Side-chain changes in a minibinder against a stress-response A/B barrel protein

The target is a stress-response A/B barrel domain-containing protein from the fungal family Aspergillaceae, and the sequence used here may be one domain of it. The site is a mostly helical patch bordered by loops, where small nonpolar side chains lie among histidines and a lysine.

Target sequence: MPVYHVVLFRLKQGVTPAQLANWTKISQAMVGQIPGLRSLKTNPPLPISVPRAKGFDMGLVAILDKKEDVAVYAAHPAHLEVHKLREELCEDTLAYDLEFEE

Starting minibinder, 86 residues: SKNLSKEQKKLLNKIQKMLDILDDEKKAKKYIKKSPEAPILYAFYTAGKRMRKQGMSLKQIKKKASDAAIEYMDFLMEIVEYRRNQ

Backbone model:
């Protein structure tokens, strides 16, 4: 049963498009490095969503093969480097792990 | 220099012991599977295997793993605590 790892971020003031592009690049590069990480997508909300986004201005959806892969993903050194950038760029985060049948 | 707790030192030592046998896939995977910290050890195992394929020595891999684990120890301990309570 795949898991959708959903994360919303509030960016700190002064975060630049170049910083976001770099963060996106290394986040996407985790696919192929972390076992069980099927895909990862991250972008700002669509403009139509912004009035209801509660100030979250970046979102991430990762698909993991199974719930046991969540801890492996979280602890993986490739993810720890991405986590460091998250701490530098983000004021706040909100995360959900959702399990689905295929 | 960081003062690591007994449990933090135990996790770091387990990562290092697993990496000592990184080239023996059967032994390494058996060691990981028996450990309560198996997801963390497996994550570091796969990163270590990738570094090994890229030509890094075991000494270099162990140092990078130790530095990463120490830097993120509080986060790794959250993962340990979550699993212990489930």
């Amino acid at each position: 049963m795949p898991v959708y790892h959903v994360v919303l971020f509030r960016l700190k003031q002064g975060v630049t498009p170049a910083q976001l592009a770099n963060w996106t690049k290394i986040s996407q590069a985790m696919v192929g490095q972390i076992p069980g990480l099927r895909s990862l997508k991250t972008n700002p909300p669509l403009p139509i969503s912004v009035p209801r986004a509660k100030g979250f201005d970046m979102g991430l959806v990762a698909i993991l093969d199974k719930k046991e892969d969540v801890a492996v993903y979280a602890a993986h050194p490739a993810h720890l480097e991405v986590h460091k950038l998250r701490e530098e760029l983000c004021e706040d985060t909100l995360a959900y792990d959702l399990e689905f049948e295929e | 220099s960081k003062n690591l707790s007994k449990e933090q030192k135990k996790l770091l030592n387990k990562i290092q012991k697993m990496l000592d046998i990184l080239d023996d896939e059967k032994k390494a995977k058996k060691y990981i599977k028996k450990s309560p910290e198996a997801p963390i050890l497996y994550a570091f195992y796969t990163a270590g295997k990738r570094m090994r394929k890229q030509g890094m020595s075991l000494k270099q891999i162990k140092k990078k793993a130790s530095d990463a684990a120490i830097e993120y120890m509080d986060f790794l301990m959250e993962i340990v605590e979550y699993r212990r309570n489930q």

All structures and binding outcomes described here come from computation, not from experiment.

The binder meets the site with two helices. Its helix 3 lies against target Ala71, Val72, Ala75, His76 and Pro77, and reaches the loop carrying Gln33 and Pro35. Its helix 4 covers target Ala74, Ala75, Leu80, His83 and Lys84. Each mutant is made from the running best, initially the starting design, and is compared with it. Mutations always refer to the binder.

Mutant 1. Glu71→Ser sharply reduces predicted binding. Glu71, on helix 4, forms a salt bridge with target Lys84, and with serine in its place no reliable complex is predicted. Serine is uncharged and much shorter, so the loss of that charge pair is the likely cause. Glu71 stays.

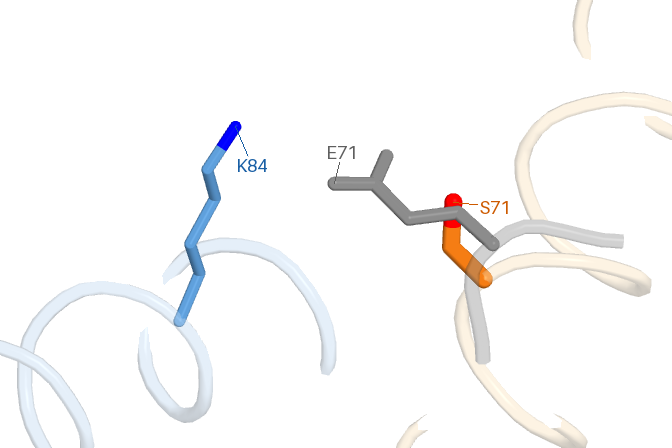
Glu71→Ser overlaid on the running best near target Lys84, with the old side chain gray, the new one orange and target residues blue. In every panel, a dashed line is a polar contact in that particular model; the text follows the consensus of the predictions, so the two can differ.

Mutant 2. With Phe44→Tyr, predicted affinity falls steeply. The phenylalanine, on helix 3, rests against target Pro77, whereas the mutant cannot be placed on the target with confidence. Tyrosine adds only a hydroxyl, which suggests that this spot lacks either the room or a hydrogen-bond partner for it.

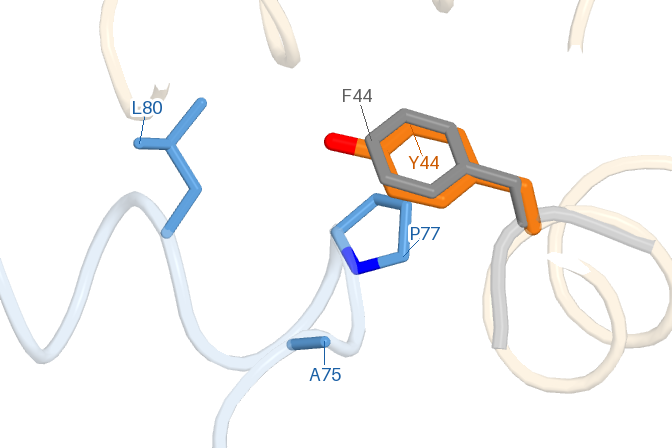
Phe44→Tyr beside target Ala75, Pro77 and Leu80.

Mutant 3. Phe75→Tyr leaves predicted binding essentially unchanged. On helix 4, Phe75 touches target Ala74 and Leu80. Tyrosine keeps both contacts, adds one with target His83 and donates a hydrogen bond to the backbone of Ala74. That bond may only repay the cost of taking the hydroxyl out of water. The running best keeps phenylalanine.

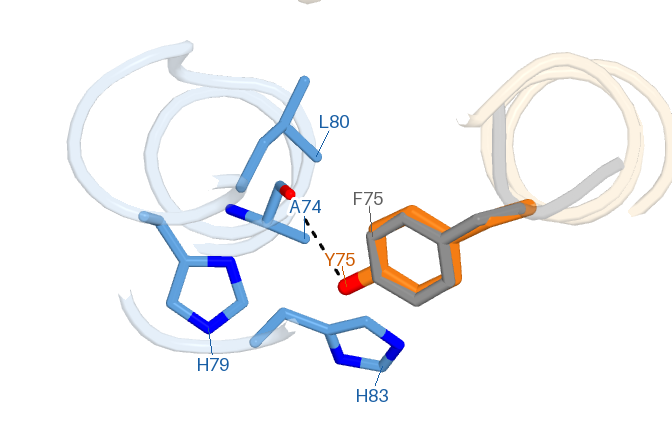
Phe75→Tyr among target Ala74, His79, Leu80 and His83.

Mutant 4. After Tyr72→Asp, predicted affinity is about the same. Tyr72, on helix 4, lies against target Leu80, His83 and Lys84 and hydrogen-bonds to the Leu80 backbone. Aspartate retains only the packing with Leu80, but binder Glu71 now presses against Lys84 and binder Leu76 against Leu80. These gains may offset the losses, or the tyrosine may contribute less than its contacts imply. The mutation is not kept.

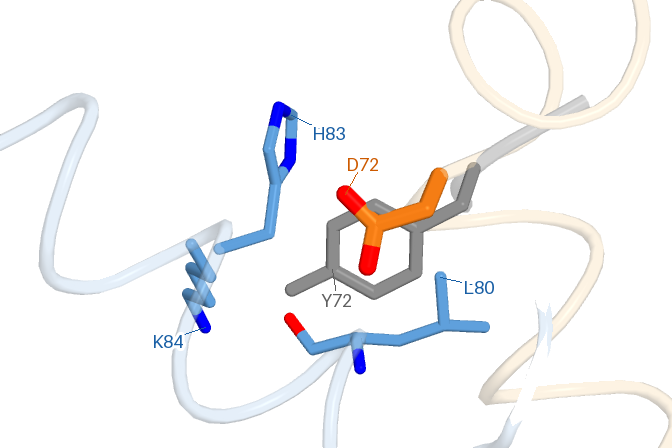
Tyr72→Asp with target Leu80, His83 and Lys84.

Mutant 5. Ala43→Tyr causes a large fall in predicted affinity. The alanine methyl on helix 3 nestles among target Val72, Ala75 and His76. No convincing bound arrangement emerges with tyrosine, probably because a ring cannot fit where the two proteins approach so closely.

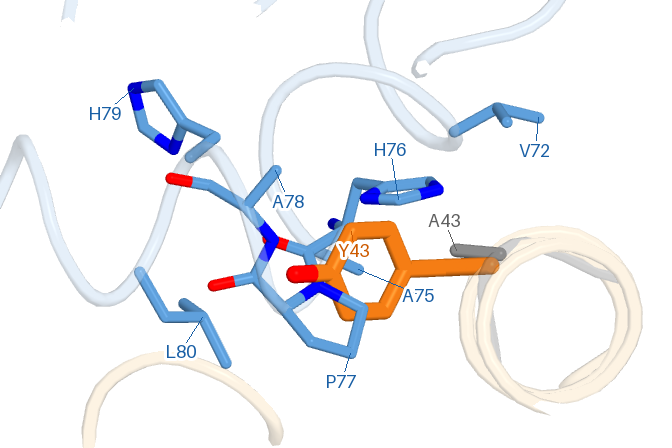
Ala43→Tyr overlaid on the running best, with target Val72 and Ala75 through Leu80.

Mutant 6. Predicted binding is greatly reduced by Thr46→Leu. This helix 3 threonine does two jobs, touching target Pro35 and hydrogen-bonding to target His76. Leucine is bulkier and has no hydroxyl, and either difference could explain why the mutant has no dependable placement on the target.

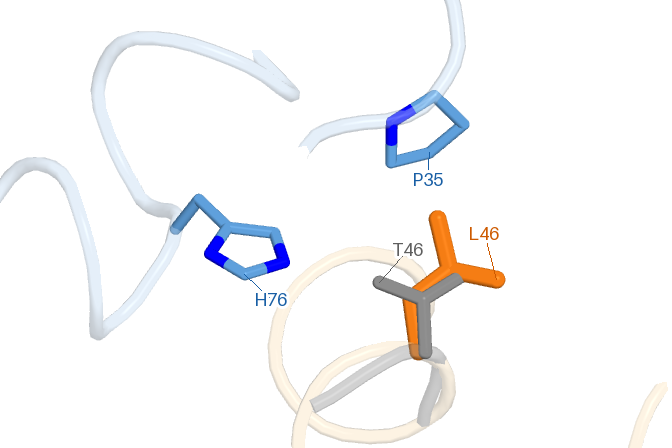
Thr46→Leu overlaid on the running best, next to target Pro35 and His76.

Mutant 7. With Tyr72→His, predicted affinity rises sharply. Histidine stays against target Leu80 and Lys84 but gives up the tyrosine's backbone hydrogen bond and its contact with target His83. Meanwhile binder Phe44 reaches Leu80, and binder Glu71 adds packing against Lys84. A plausible reading is that the smaller polar ring lets its neighbors settle closer to the target. This mutant becomes the running best, and His72 is carried forward.

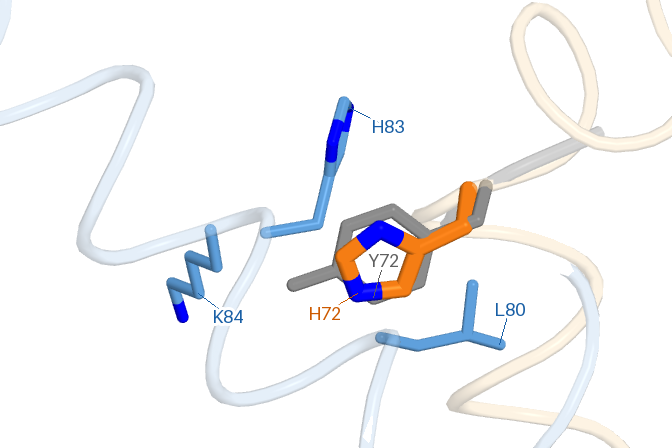
Tyr72→His with target Leu80, His83 and Lys84.

Mutant 8. Arg50→Phe makes no appreciable difference to predicted binding. Both side chains touch target Gln33 from helix 3, at the edge of the interface. Since a flexible cation and a nonpolar ring do about equally well, the charge here seems to matter little. Arg50 is retained.

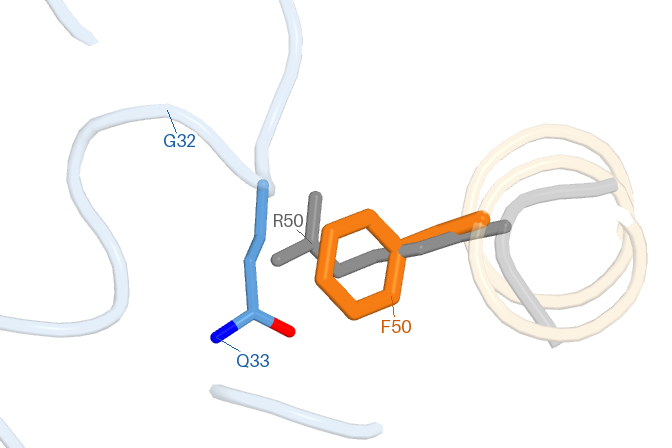
Arg50→Phe near target Gly32 and Gln33.

Mutant 9. Predicted affinity holds roughly steady with Ile40→Thr. On helix 3, threonine preserves the isoleucine's contact with target Ala75, and binder Ile79 gains one with target Ala71. Isoleucine and threonine both branch at the beta carbon, so the smaller residue may supply enough of the same shape. The running best still carries Ile40.

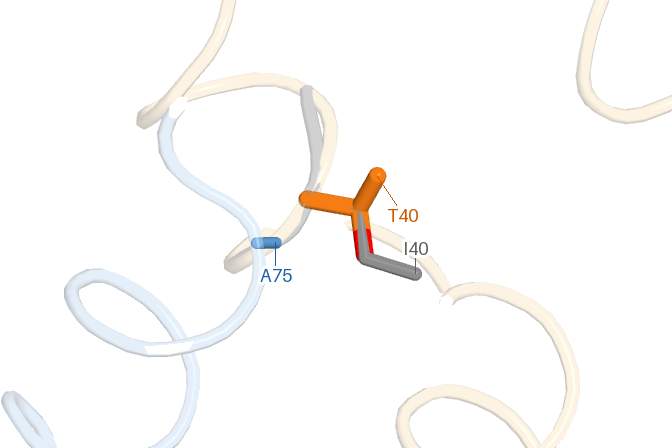
Ile40→Thr beside target Ala75.

Mutant 10. Thr46→Gln reduces predicted binding. Glutamine still touches target Pro35, but the hydrogen bond to target His76 disappears, and binder Tyr42 loses its own contact with Pro35. Polarity alone is apparently not enough: a hydrogen bond needs a suitable distance and angle, which the short threonine seems to provide.

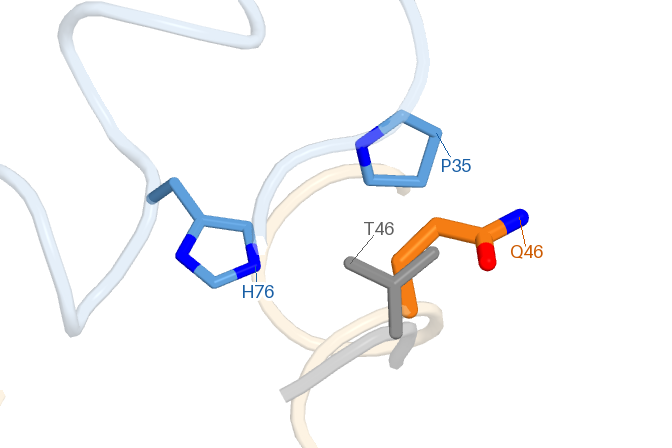
Thr46→Gln next to target Pro35 and His76.

Mutant 11. His72→Leu makes predicted affinity fall a long way. Where histidine lies against target Leu80 and Lys84, leucine yields no trustworthy model of the complex. A nonpolar side chain might seem a natural partner for Leu80, but the result suggests that the flat shape or polarity of histidine matters more.

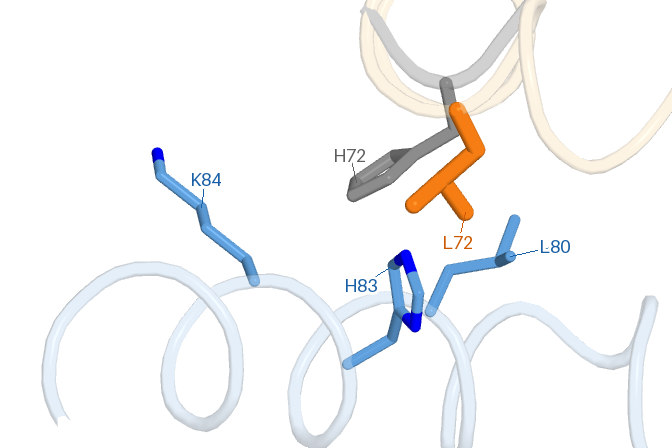
His72→Leu overlaid on the running best, with target Leu80, His83 and Lys84.

Mutant 12. With Ala43→Lys, predicted binding is strongly reduced. The alanine's close fit against target Val72, Ala75 and His76 gives way to an uncertain binding mode. Lysine is more flexible than the tyrosine tried earlier, but it is probably still too long, and burying its charge would carry a further cost.

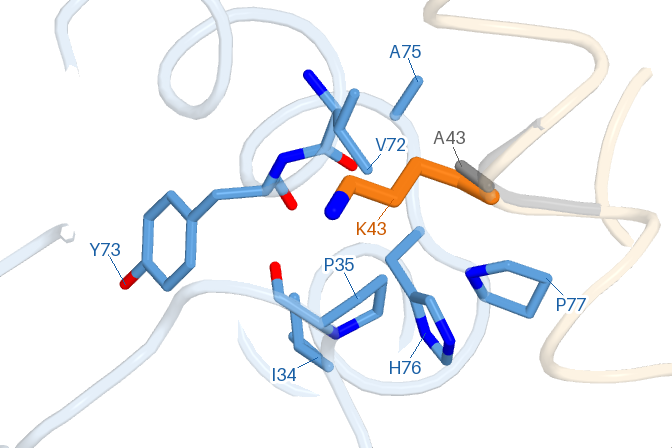
Ala43→Lys overlaid on the running best, among target residues including Pro35, Val72, Ala75 and His76.

Mutant 13. Predicted affinity falls heavily with Ala43→Asn. The binder again lacks a well-defined position against target Val72, Ala75 and His76, the alanine's partners. An aromatic, a charged and a modestly sized neutral side chain all fare badly here, so the simplest shared explanation is that each is larger than alanine.

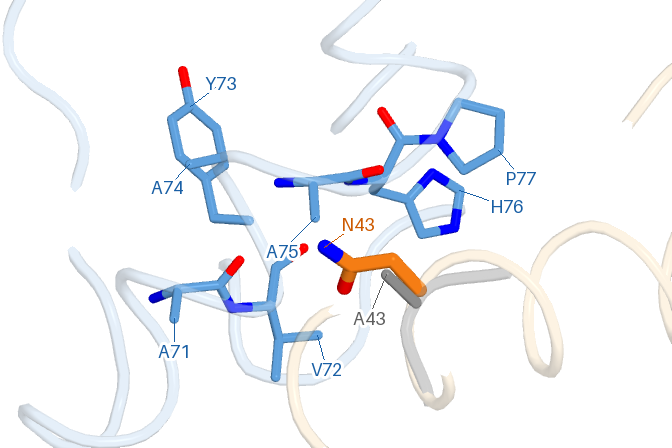
Ala43→Asn overlaid on the running best, with target Ala71 through Pro77.

Mutant 14. Phe75→Thr lowers predicted affinity. In the running best, the ring spans target Ala74, His79, Leu80 and His83. Threonine reaches only Leu80, and binder Phe44 loses its contact with that same leucine. Given that tyrosine is tolerated in the starting design, this position appears to need the broad surface of a ring.

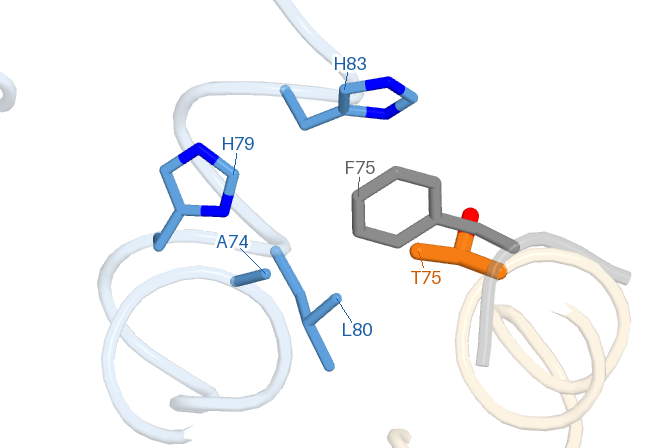
Phe75→Thr among target Ala74, His79, Leu80 and His83.

Mutant 15. After His72→Val, predicted binding is much reduced. Valine touches target Leu80 and Lys84 just as histidine does, so the contacts do not explain the loss. Across this position, tyrosine and aspartate are comparable, histidine is far better, and both aliphatic replacements fall far below histidine. That pattern hints at a preference for a compact ring with polar atoms.

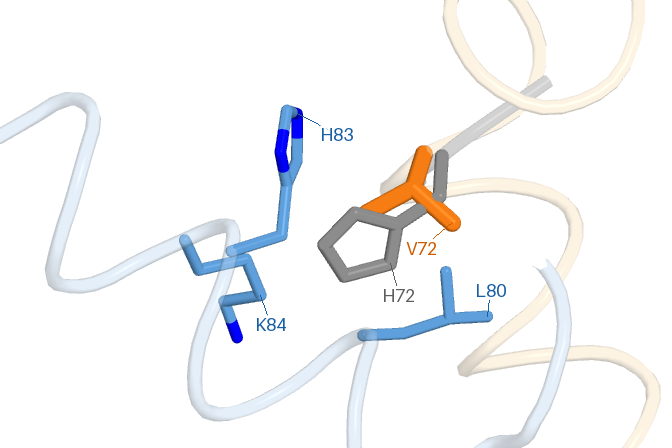
His72→Val with target Leu80, His83 and Lys84.

Mutant 16. Phe44→Tyr, now made alongside His72, brings a steep fall in predicted affinity. Phenylalanine here touches both target Pro77 and Leu80, while tyrosine keeps only Pro77. The same mutation is also costly in the starting design, which lacks that Leu80 contact, so a poorly accommodated hydroxyl is a likelier common cause than the lost contact alone.

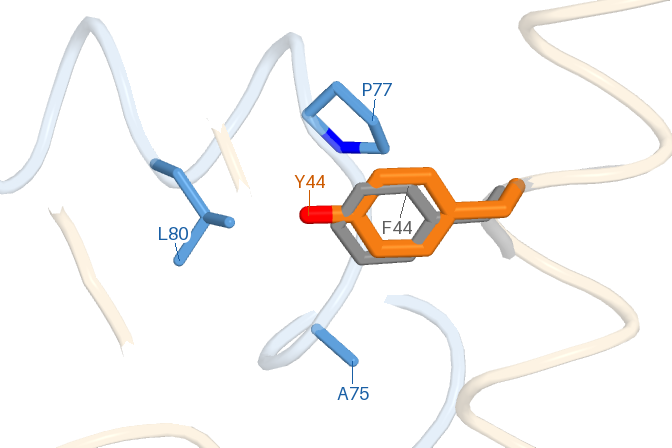
Phe44→Tyr beside target Ala75, Pro77 and Leu80.

Mutant 17. Tyr82→Trp improves predicted binding. The tyrosine, near the end of helix 4, makes no consistent contact with the target, whereas tryptophan reaches target Ala74. Its larger ring system probably covers extra nonpolar surface at the rim of the interface. Trp82 is kept, and this mutant becomes the running best.

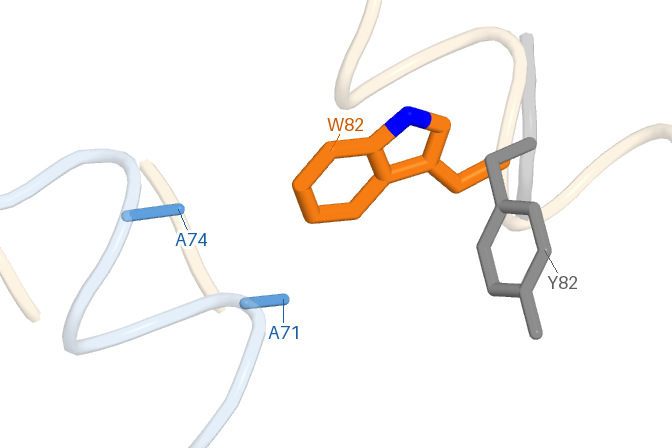
Tyr82→Trp near target Ala71 and Ala74.

The best design overall is the starting sequence with Tyr72→His + Tyr82→Trp. Its predicted binding is greatly improved over the start, and its interface is modelled with confidence.

Final sequence: SKNLSKEQKKLLNKIQKMLDILDDEKKAKKYIKKSPEAPILYAFYTAGKRMRKQGMSLKQIKKKASDAAIEHMDFLMEIVEWRRNQ

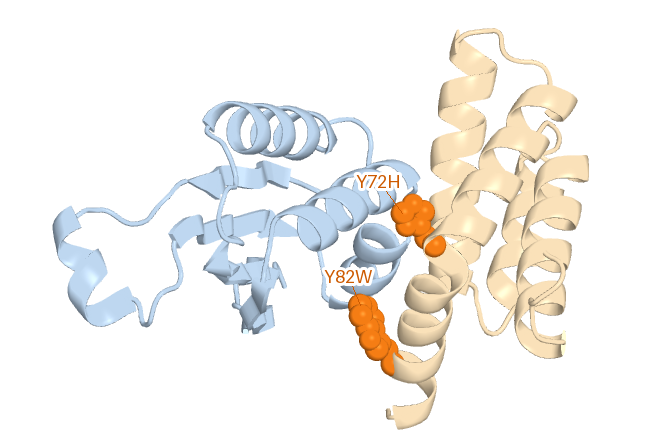
The whole final complex, with the target pale blue, the binder pale orange and the side chains that differ from the start as orange spheres.

On binder helix 3, the predictions favor a close and exact fit. Position 43 wants alanine against target Val72, Ala75 and His76. Position 44 wants phenylalanine over target Pro77 and Leu80, and position 46 wants threonine, which touches target Pro35 while hydrogen-bonding to His76. Positions 40 and 50 look more forgiving, although each is tested with only one alternative.

On binder helix 4, they favor glutamate at 71 to pair with target Lys84, and histidine at 72 against target Leu80 and Lys84. Position 75 does best with an aromatic ring across target Ala74, His79, Leu80 and His83, and tryptophan at 82 extends the interface over target Ala74.

The changes to avoid, by these predictions, are added bulk at binder position 43, a hydroxyl on the ring at 44, longer side chains at 46, loss of the acid at 71, aliphatic residues at 72 and a small residue at 75. Extra hydrogen bonds to the target backbone bring no evident benefit in these mutants. This target appears to reward snug nonpolar packing, with polar groups placed precisely beside its His76 and Lys84.